Designing a nanobody against ribosomal protein bL21

The starting design is a nanobody that lays its CDR2 region alongside a strand of bL21, a protein of the large subunit of the bacterial ribosome. None of these binders has been made or tested, so every structure and binding outcome is a prediction.

Target sequence: MFAIIKTGGKQYRAEAGVKLRVEKLEAEPGATVEFDALMLGGEQVVVGAPFVAGAKVVAEVVGHGKGKKVRVAKFKAKVHYRRNRGHRQPYTDILVKEIRA

Starting nanobody: QVQLQESGGGLVQPGGSLRLSCAASGFTFSDYAMSWVRQAPGEGREWVSSIIDDGMIRYYADSVKGRFTIARDNVKNTLYLLMDSLKSDDTAVYYCARNSKYDFHEYDSWGQGTQVTVSS

Modelled complex:
Amino acid sequence: MFAIIKTGGKQYRAEAGVKLRVEKLEAEPGATVEFDALMLGGEQVVVGAPFVAGAKVVAEVVGHGKGKKVRVAKFKAKVHYRRNRGHRQPYTDILVKEIRA
Amino acid sequence: QVQLQESGGGLVQPGGSLRLSCAASGFTFSDYAMSWVRQAPGEGREWVSSIIDDGMIRYYADSVKGRFTIARDNVKNTLYLLMDSLKSDDTAVYYCARNSKYDFHEYDSWGQGTQVTVSS
Repeated sequence: MFAIIKTGGKQYRAEAGVKLRVEKLEAEPGATVEFDALMLGGEQVVVGAPFVAGAKVVAEVVGHGKGKKVRVAKFKAKVHYRRNRGHRQPYTDILVKEIRA
Repeated sequence: QVQLQESGGGLVQPGGSLRLSCAASGFTFSDYAMSWVRQAPGEGREWVSSIIDDGMIRYYADSVKGRFTIARDNVKNTLYLLMDSLKSDDTAVYYCARNSKYDFHEYDSWGQGTQVTVSS
């Protein structure tokens, strides 16, 4: 069984035991985060309107990070340096613990 | 002016349940994440739970996960904390707090608090 959740404007397929990398969440590592489900799938499909009533995805925050930005030092003085992404989007890794239906 | 007023506290036995409410006024409630923060006697404030503006994502501290449920009603402008399986360690003043729009970990408004006492 899987659930579709939405966070940070993006949708994710959640399954128990699966780690997801999502847009940064506001909780510390070790905290529990709970999502409403847009949809449940598997042997049967339940689509929410807009959410599946009583369905929840329970996950644990594993950690936060952002992708490494590689800037070659000699490019910092040139125009191409300015077009380089000096910042990567923050993310949160979560471990899906349970899908409660 | 922003006002947050908690209610529903009281004396309860271990294993018991309580429902806290926080009536909000003076701002657009549905635009803000909201939190419960508690303070035990002689201790600092401890974050308990938070809920985002539309209620779709809820966060819980390890100390309360599986026992507490945060909820909100954006029609009635009310925040709730449903507390089950209460323990003596849950004895505290519980505050309703509004999260800052600019820093989720900062609170820009606080209620007066409601006392929860868990004892036999």

Numbering runs sequentially along each chain. Binder M56, R58 and Y60 form backbone hydrogen bonds with target D36, E34 and T32, respectively. Between them, I57 rests against target T7 and F35, and Y59 against L25, A27 and V33. In CDR3, F104 and H105 meet target E26. Each round alters the reference, meaning the best nanobody so far.

Does I to V at position 57, with R to E at position 58, give the target a stronger partner than the reference? No, the prediction is a far weaker one. R58 forms salt bridges with target E34 and D36, whereas the variant has no reliable pose. Putting glutamate beside those acids probably causes repulsion, though the shorter valine may also cost packing.

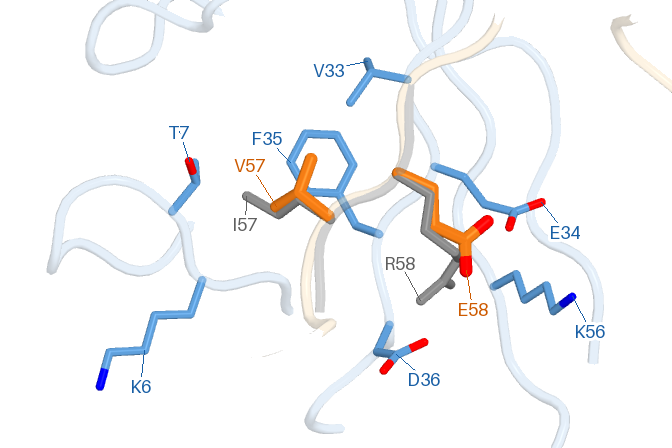
I to V at position 57 and R to E at position 58, overlaid on the earlier pose, with old side chains gray, new ones orange and target residues, including T7, E34 and D36, blue. The close-ups each come from a single predicted structure, whose polar contacts are dashed; some don't hold up in repeat predictions, and the text doesn't count them.

Is the variant with M to A at position 56 and F to G at position 104 worse at binding? No, it is predicted to be better, and it becomes the reference. Alanine keeps methionine's backbone bond to target D36 and its contact with F51. Glycine only grazes target E26, where phenylalanine had packed. Binder H105 also loses its bond to the E26 backbone, and binder D103 sits near that like charge, so the contacts offer no obvious reason for the gain.

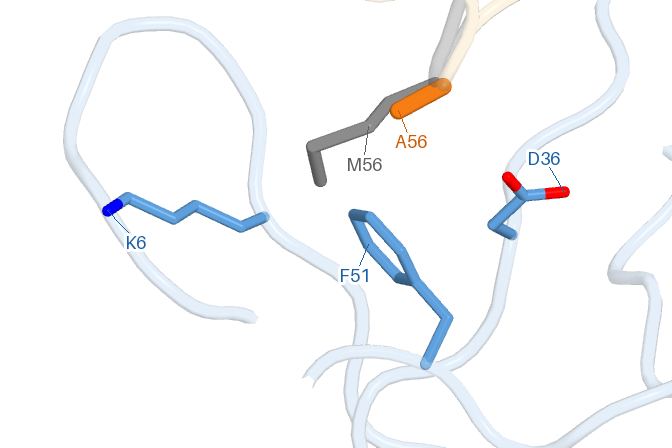
M to A at position 56, near target K6, D36 and F51.

Would you expect I to T at position 52 to help this binder engage the target? Yes, it is predicted to help, and T52 is carried forward. Threonine is smaller and more polar, but neither residue steadily touches the target. Any effect is presumably indirect, perhaps through the shape of CDR2.

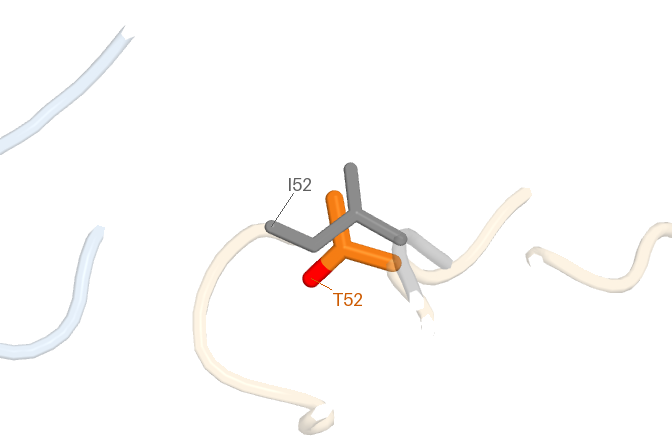
I to T at position 52, with no target residue close enough to draw.

Does R to G at position 58 make a stronger partner? No, a much weaker one is predicted. Arginine lies along target E34 and pairs its positive charge with E34 and D36, while the glycine variant cannot be placed with confidence. Removing the side chain rules out those salt bridges and may loosen the backbone too.

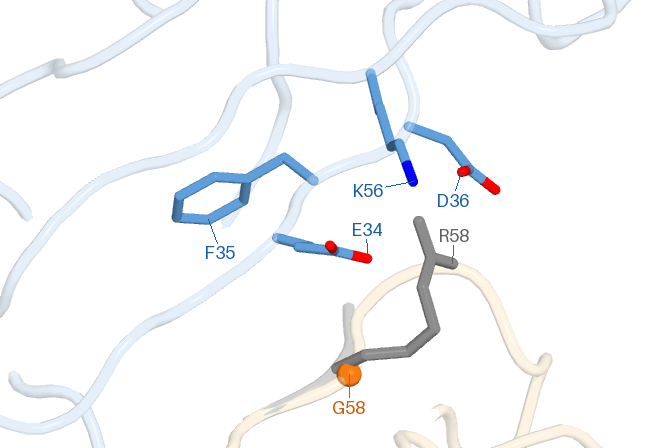
R to G at position 58, overlaid on the earlier pose near target E34 and D36.

Is binding worse with A to M at position 56 and G to D at position 104? Yes, it is predicted to be worse. Methionine keeps the backbone bond to target D36 but leans on L38 instead of F51. Aspartate finds no steady contact, and binder H105 loses its packing and a hydrogen bond with target E26. An extra acid may be unwelcome near E26, but either substitution could be responsible.

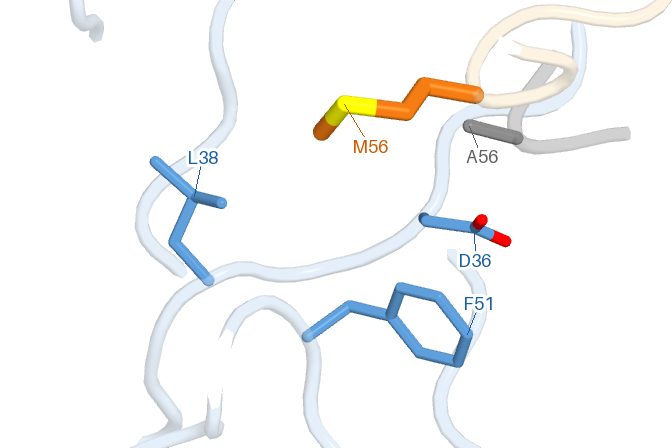
A to M at position 56, near target D36, L38 and F51.

Should A to L at position 56, with G to F at position 104, help engagement? No, the pair is predicted to hinder it severely. In the reference, A56 touches target F51 and G104 brushes E26. With both enlarged, no dependable pose emerges. Crowding is plausible, although this round cannot say where.

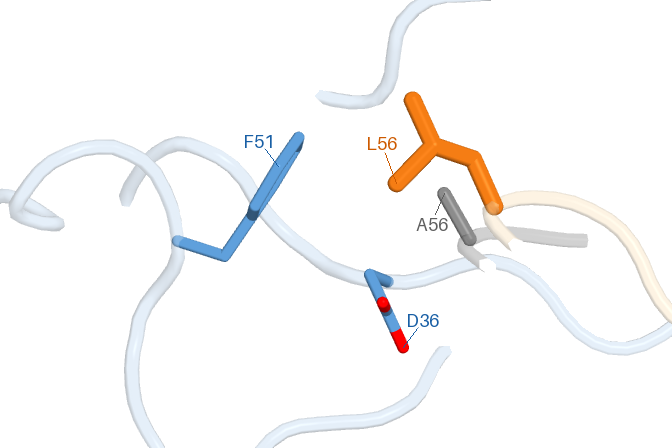
A to L at position 56, near target D36 and F51.

Does H to N at position 105 give bL21 a stronger partner? No, the computed result is a weaker one. Both residues hydrogen bond to target E26 and rest against it, so the contacts do not explain the difference. Histidine's ring may simply fit there better than a small amide.

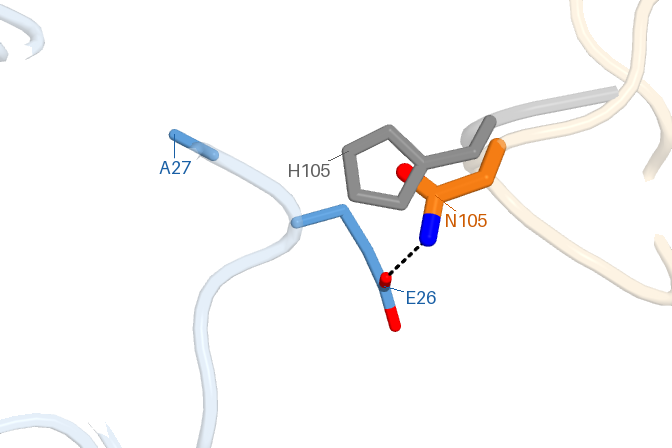
H to N at position 105, near target E26 and A27.

Is the variant with A to S at position 33 a worse binder than the reference? No, it is predicted to be better, and S33 stays. The substitution adds a hydroxyl in CDR1, where neither alanine nor serine makes lasting contact with the target. The benefit may arise within the nanobody itself.

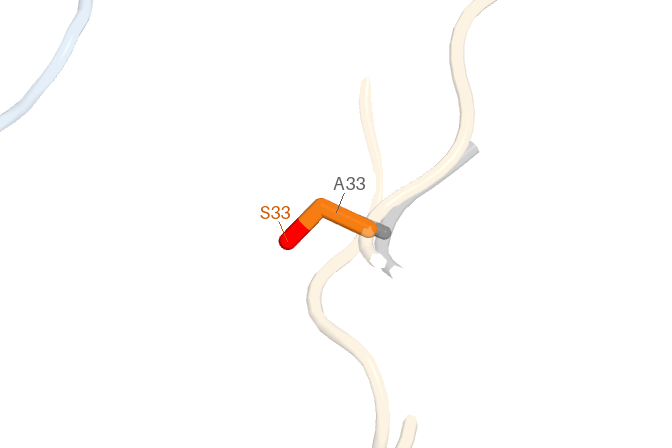
A to S at position 33, with no target residue near enough to show.

Would A to M at position 56, on its own, help the binder engage? No, it is expected to hinder engagement. Both residues bond to the backbone of target D36 and touch F51, so the longer, more flexible chain gains no new partner. This isolated reversal suggests that alanine contributed to the earlier gain alongside G104.

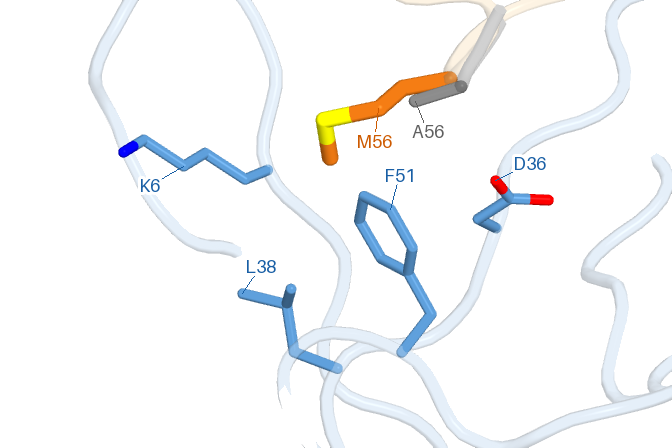
A to M at position 56, near target K6, D36, L38 and F51.

Does A to Y at position 56 produce a stronger partner? No, it is modelled as a weaker one. Tyrosine retains the bond to target D36 and the contact with F51, but binder Y60 no longer rests on target E34. Aromatic rings often pair well, yet here the bulk may nudge the neighboring strand out of place.

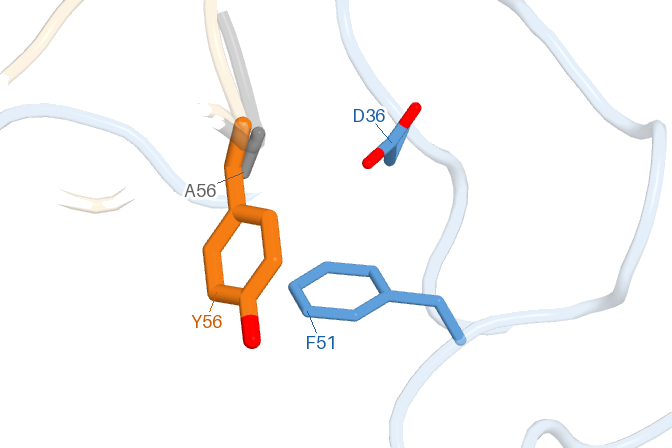
A to Y at position 56, near target D36 and F51.

Is binding worse with R to Y at position 58 and Y to F at position 59? Yes, it is predicted to be far worse. The reference has salt bridges at 58 and packing against target L25, A27 and V33 at 59, while the variant has no trustworthy placement. Losing arginine's charge seems a likelier cause than losing tyrosine's hydroxyl, though the two are not separated.

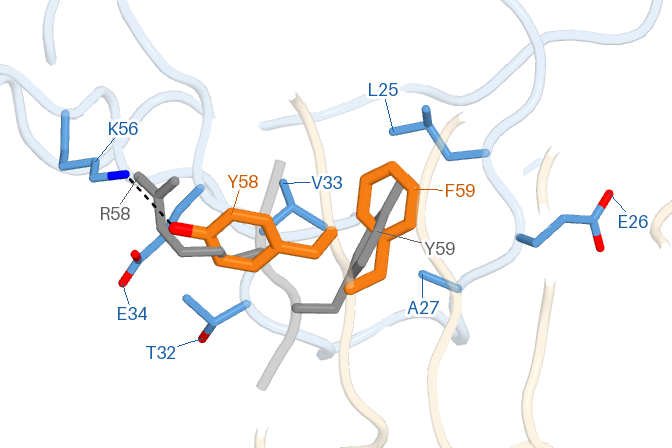
R to Y at position 58 and Y to F at position 59, near target L25, A27, V33 and E34.

Would you expect Y to M at position 59 to help engagement? Yes, it is predicted to help, and M59 joins the reference. Methionine gives up target L25 but keeps A27 and V33. Meanwhile, binder framework residue W47 gains contact with target A27 and E28, and binder A56 settles against target D36. A slimmer, flexible hydrophobic chain may let the surfaces draw closer.

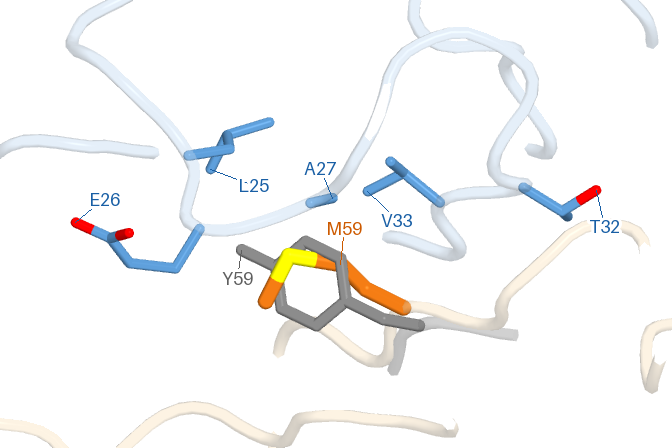
Y to M at position 59, near target L25, A27 and V33.

Does M to W at position 59 give the target a stronger partner? No, the prediction is a far weaker one. Tryptophan still touches target A27 and V33, and adds packing against E26 and a hydrogen bond to its backbone. However, binder W47 loses target E28, and binder E106 comes near the similarly charged E26. The large ring probably disturbs the surrounding fit more than its new contacts repay.

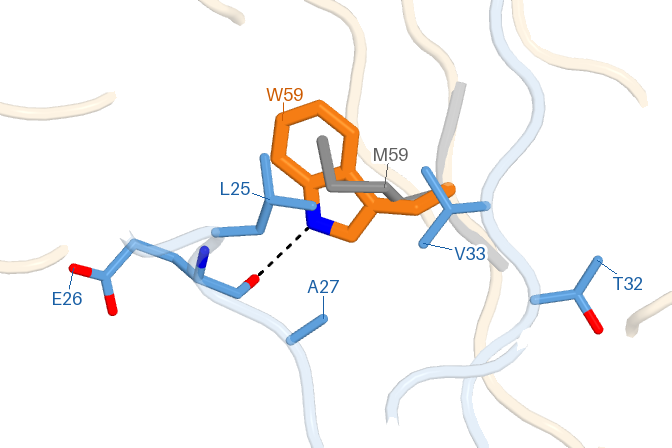
M to W at position 59, near target E26, A27 and V33.

Is the variant with just A to L at position 56 worse at binding? Yes, it is computed to be much worse. Leucine preserves alanine's backbone bond to target D36 and its packing with D36 and F51, leaving the loss unexplained by contacts. As with methionine and tyrosine, a larger side chain seems hard to accommodate.

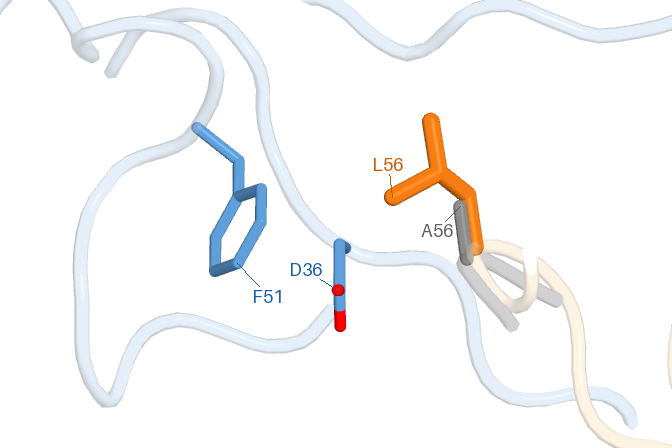
A to L at position 56, beside target D36 and F51.

Should R to K at position 58 help the binder engage? No, it is predicted to hinder engagement. Lysine keeps the backbone bond to target E34 but loses the packing there and both salt bridges, and binder A56 no longer presses against target D36. Positive charge alone appears insufficient, perhaps because spanning two acids takes arginine's broad guanidinium group.

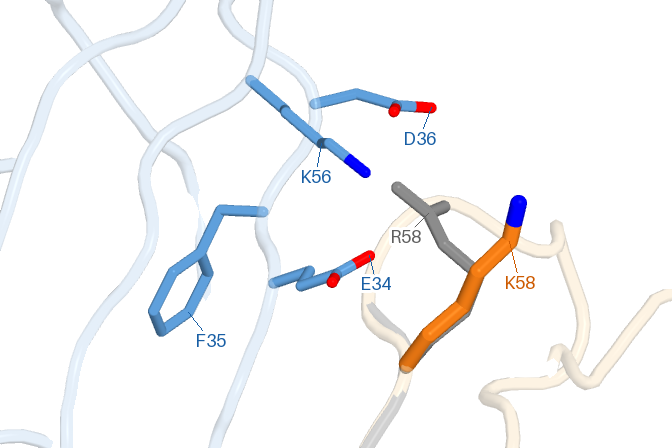
R to K at position 58, near target E34, F35 and D36.

Does I to Y at position 57 make a stronger partner? No, a far weaker one is predicted. Isoleucine nestles against target T7 and F35, whereas the tyrosine variant finds no convincing pose. A long ring with a polar tip may not fit a site suited to a compact hydrophobic group.

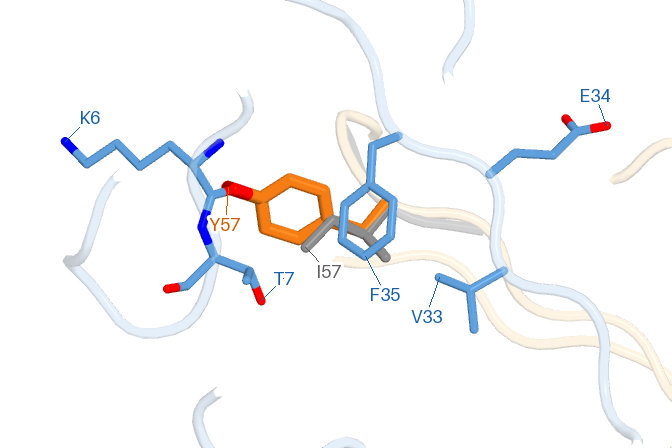
I to Y at position 57, near target T7 and F35.

Is binding worse with R to N at position 58 and M to G at position 59? Yes, the prediction is far worse. Neutral asparagine cannot replace the salt bridges to target E34 and D36, and glycine has no side chain to cover A27 and V33. Both losses could matter, but the pose is too uncertain to read new contacts.

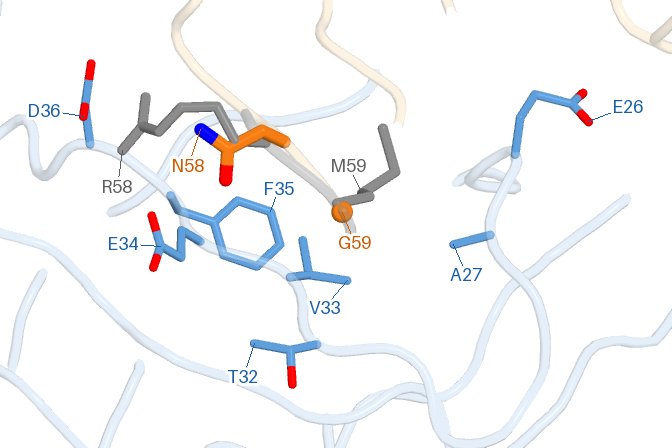
R to N at position 58 and M to G at position 59, overlaid on the earlier pose near target A27, V33, E34 and D36.

Would G to D at position 55, with A to L at position 56, help engagement? No, it is expected to suffer greatly. Aspartate, like glycine, only skims target D36, and leucine keeps alanine's contacts, but binder R58 loses its salt bridge to target E34. The added acid may upset that pairing, although leucine alone already carries a large predicted penalty.

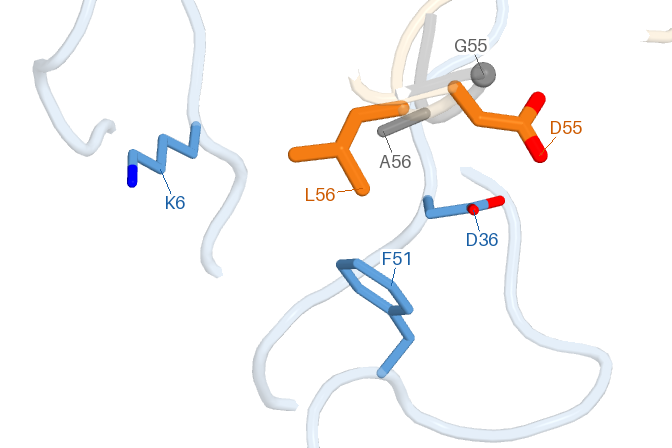
G to D at position 55 and A to L at position 56, near target K6, D36 and F51.

Does A to K at position 56, with I to H at position 57, give bL21 a stronger partner? No, it is modelled as a much weaker one. The reference residues lie against target D36, F51, T7 and F35, while the variant cannot be positioned reliably. Lysine's length and histidine's polarity may both suit this patch poorly.

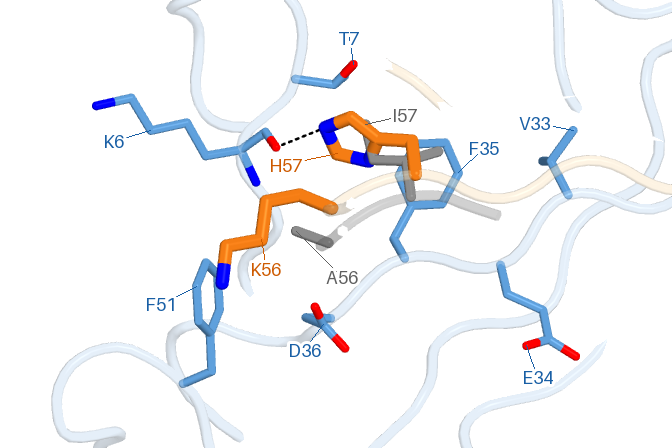
A to K at position 56 and I to H at position 57, near target T7, F35, D36 and F51.

The best design overall carries A to S at position 33, I to T at position 52, M to A at position 56, Y to M at position 59 and F to G at position 104. It is predicted to bind far better than the start, with a confidently modelled interface.

Final nanobody: QVQLQESGGGLVQPGGSLRLSCAASGFTFSDYSMSWVRQAPGEGREWVSSITDDGAIRMYADSVKGRFTIARDNVKNTLYLLMDSLKSDDTAVYYCARNSKYDGHEYDSWGQGTQVTVSS

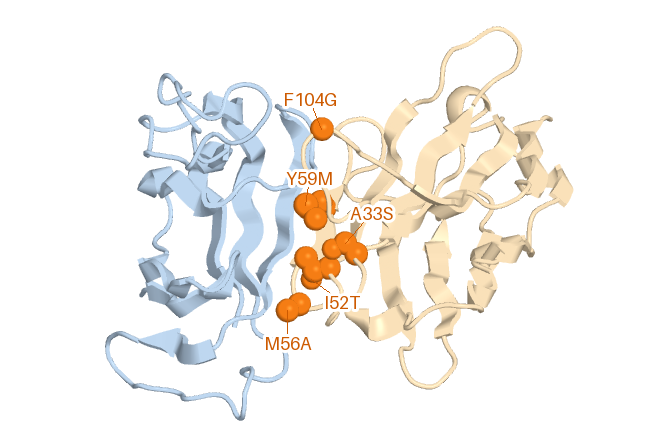
The final complex, with the target pale blue, the binder pale orange and side chains that differ from the start as orange spheres.

For this target, the predictions favor a binder whose backbone at positions 56, 58 and 60 pairs with target D36, E34 and T32. Along that stretch they favor a small alanine at 56 beside target F51, a compact hydrophobic isoleucine at 57 against T7 and F35, arginine at 58 to bridge E34 and D36, and flexible methionine at 59 over A27 and V33. The framework extends the interface, with W47 against target A27, E28 and A31, and K65 against T32. Outside this core, small polar residues at binder positions 33 and 52 are preferred, as is histidine over asparagine at 105.

The predictions argue against enlarging position 56, placing tyrosine at 57 or tryptophan at 59, and replacing R58, even with lysine. Extra acids near target E26, E34 and D36 also look unhelpful, though they appear only alongside other substitutions.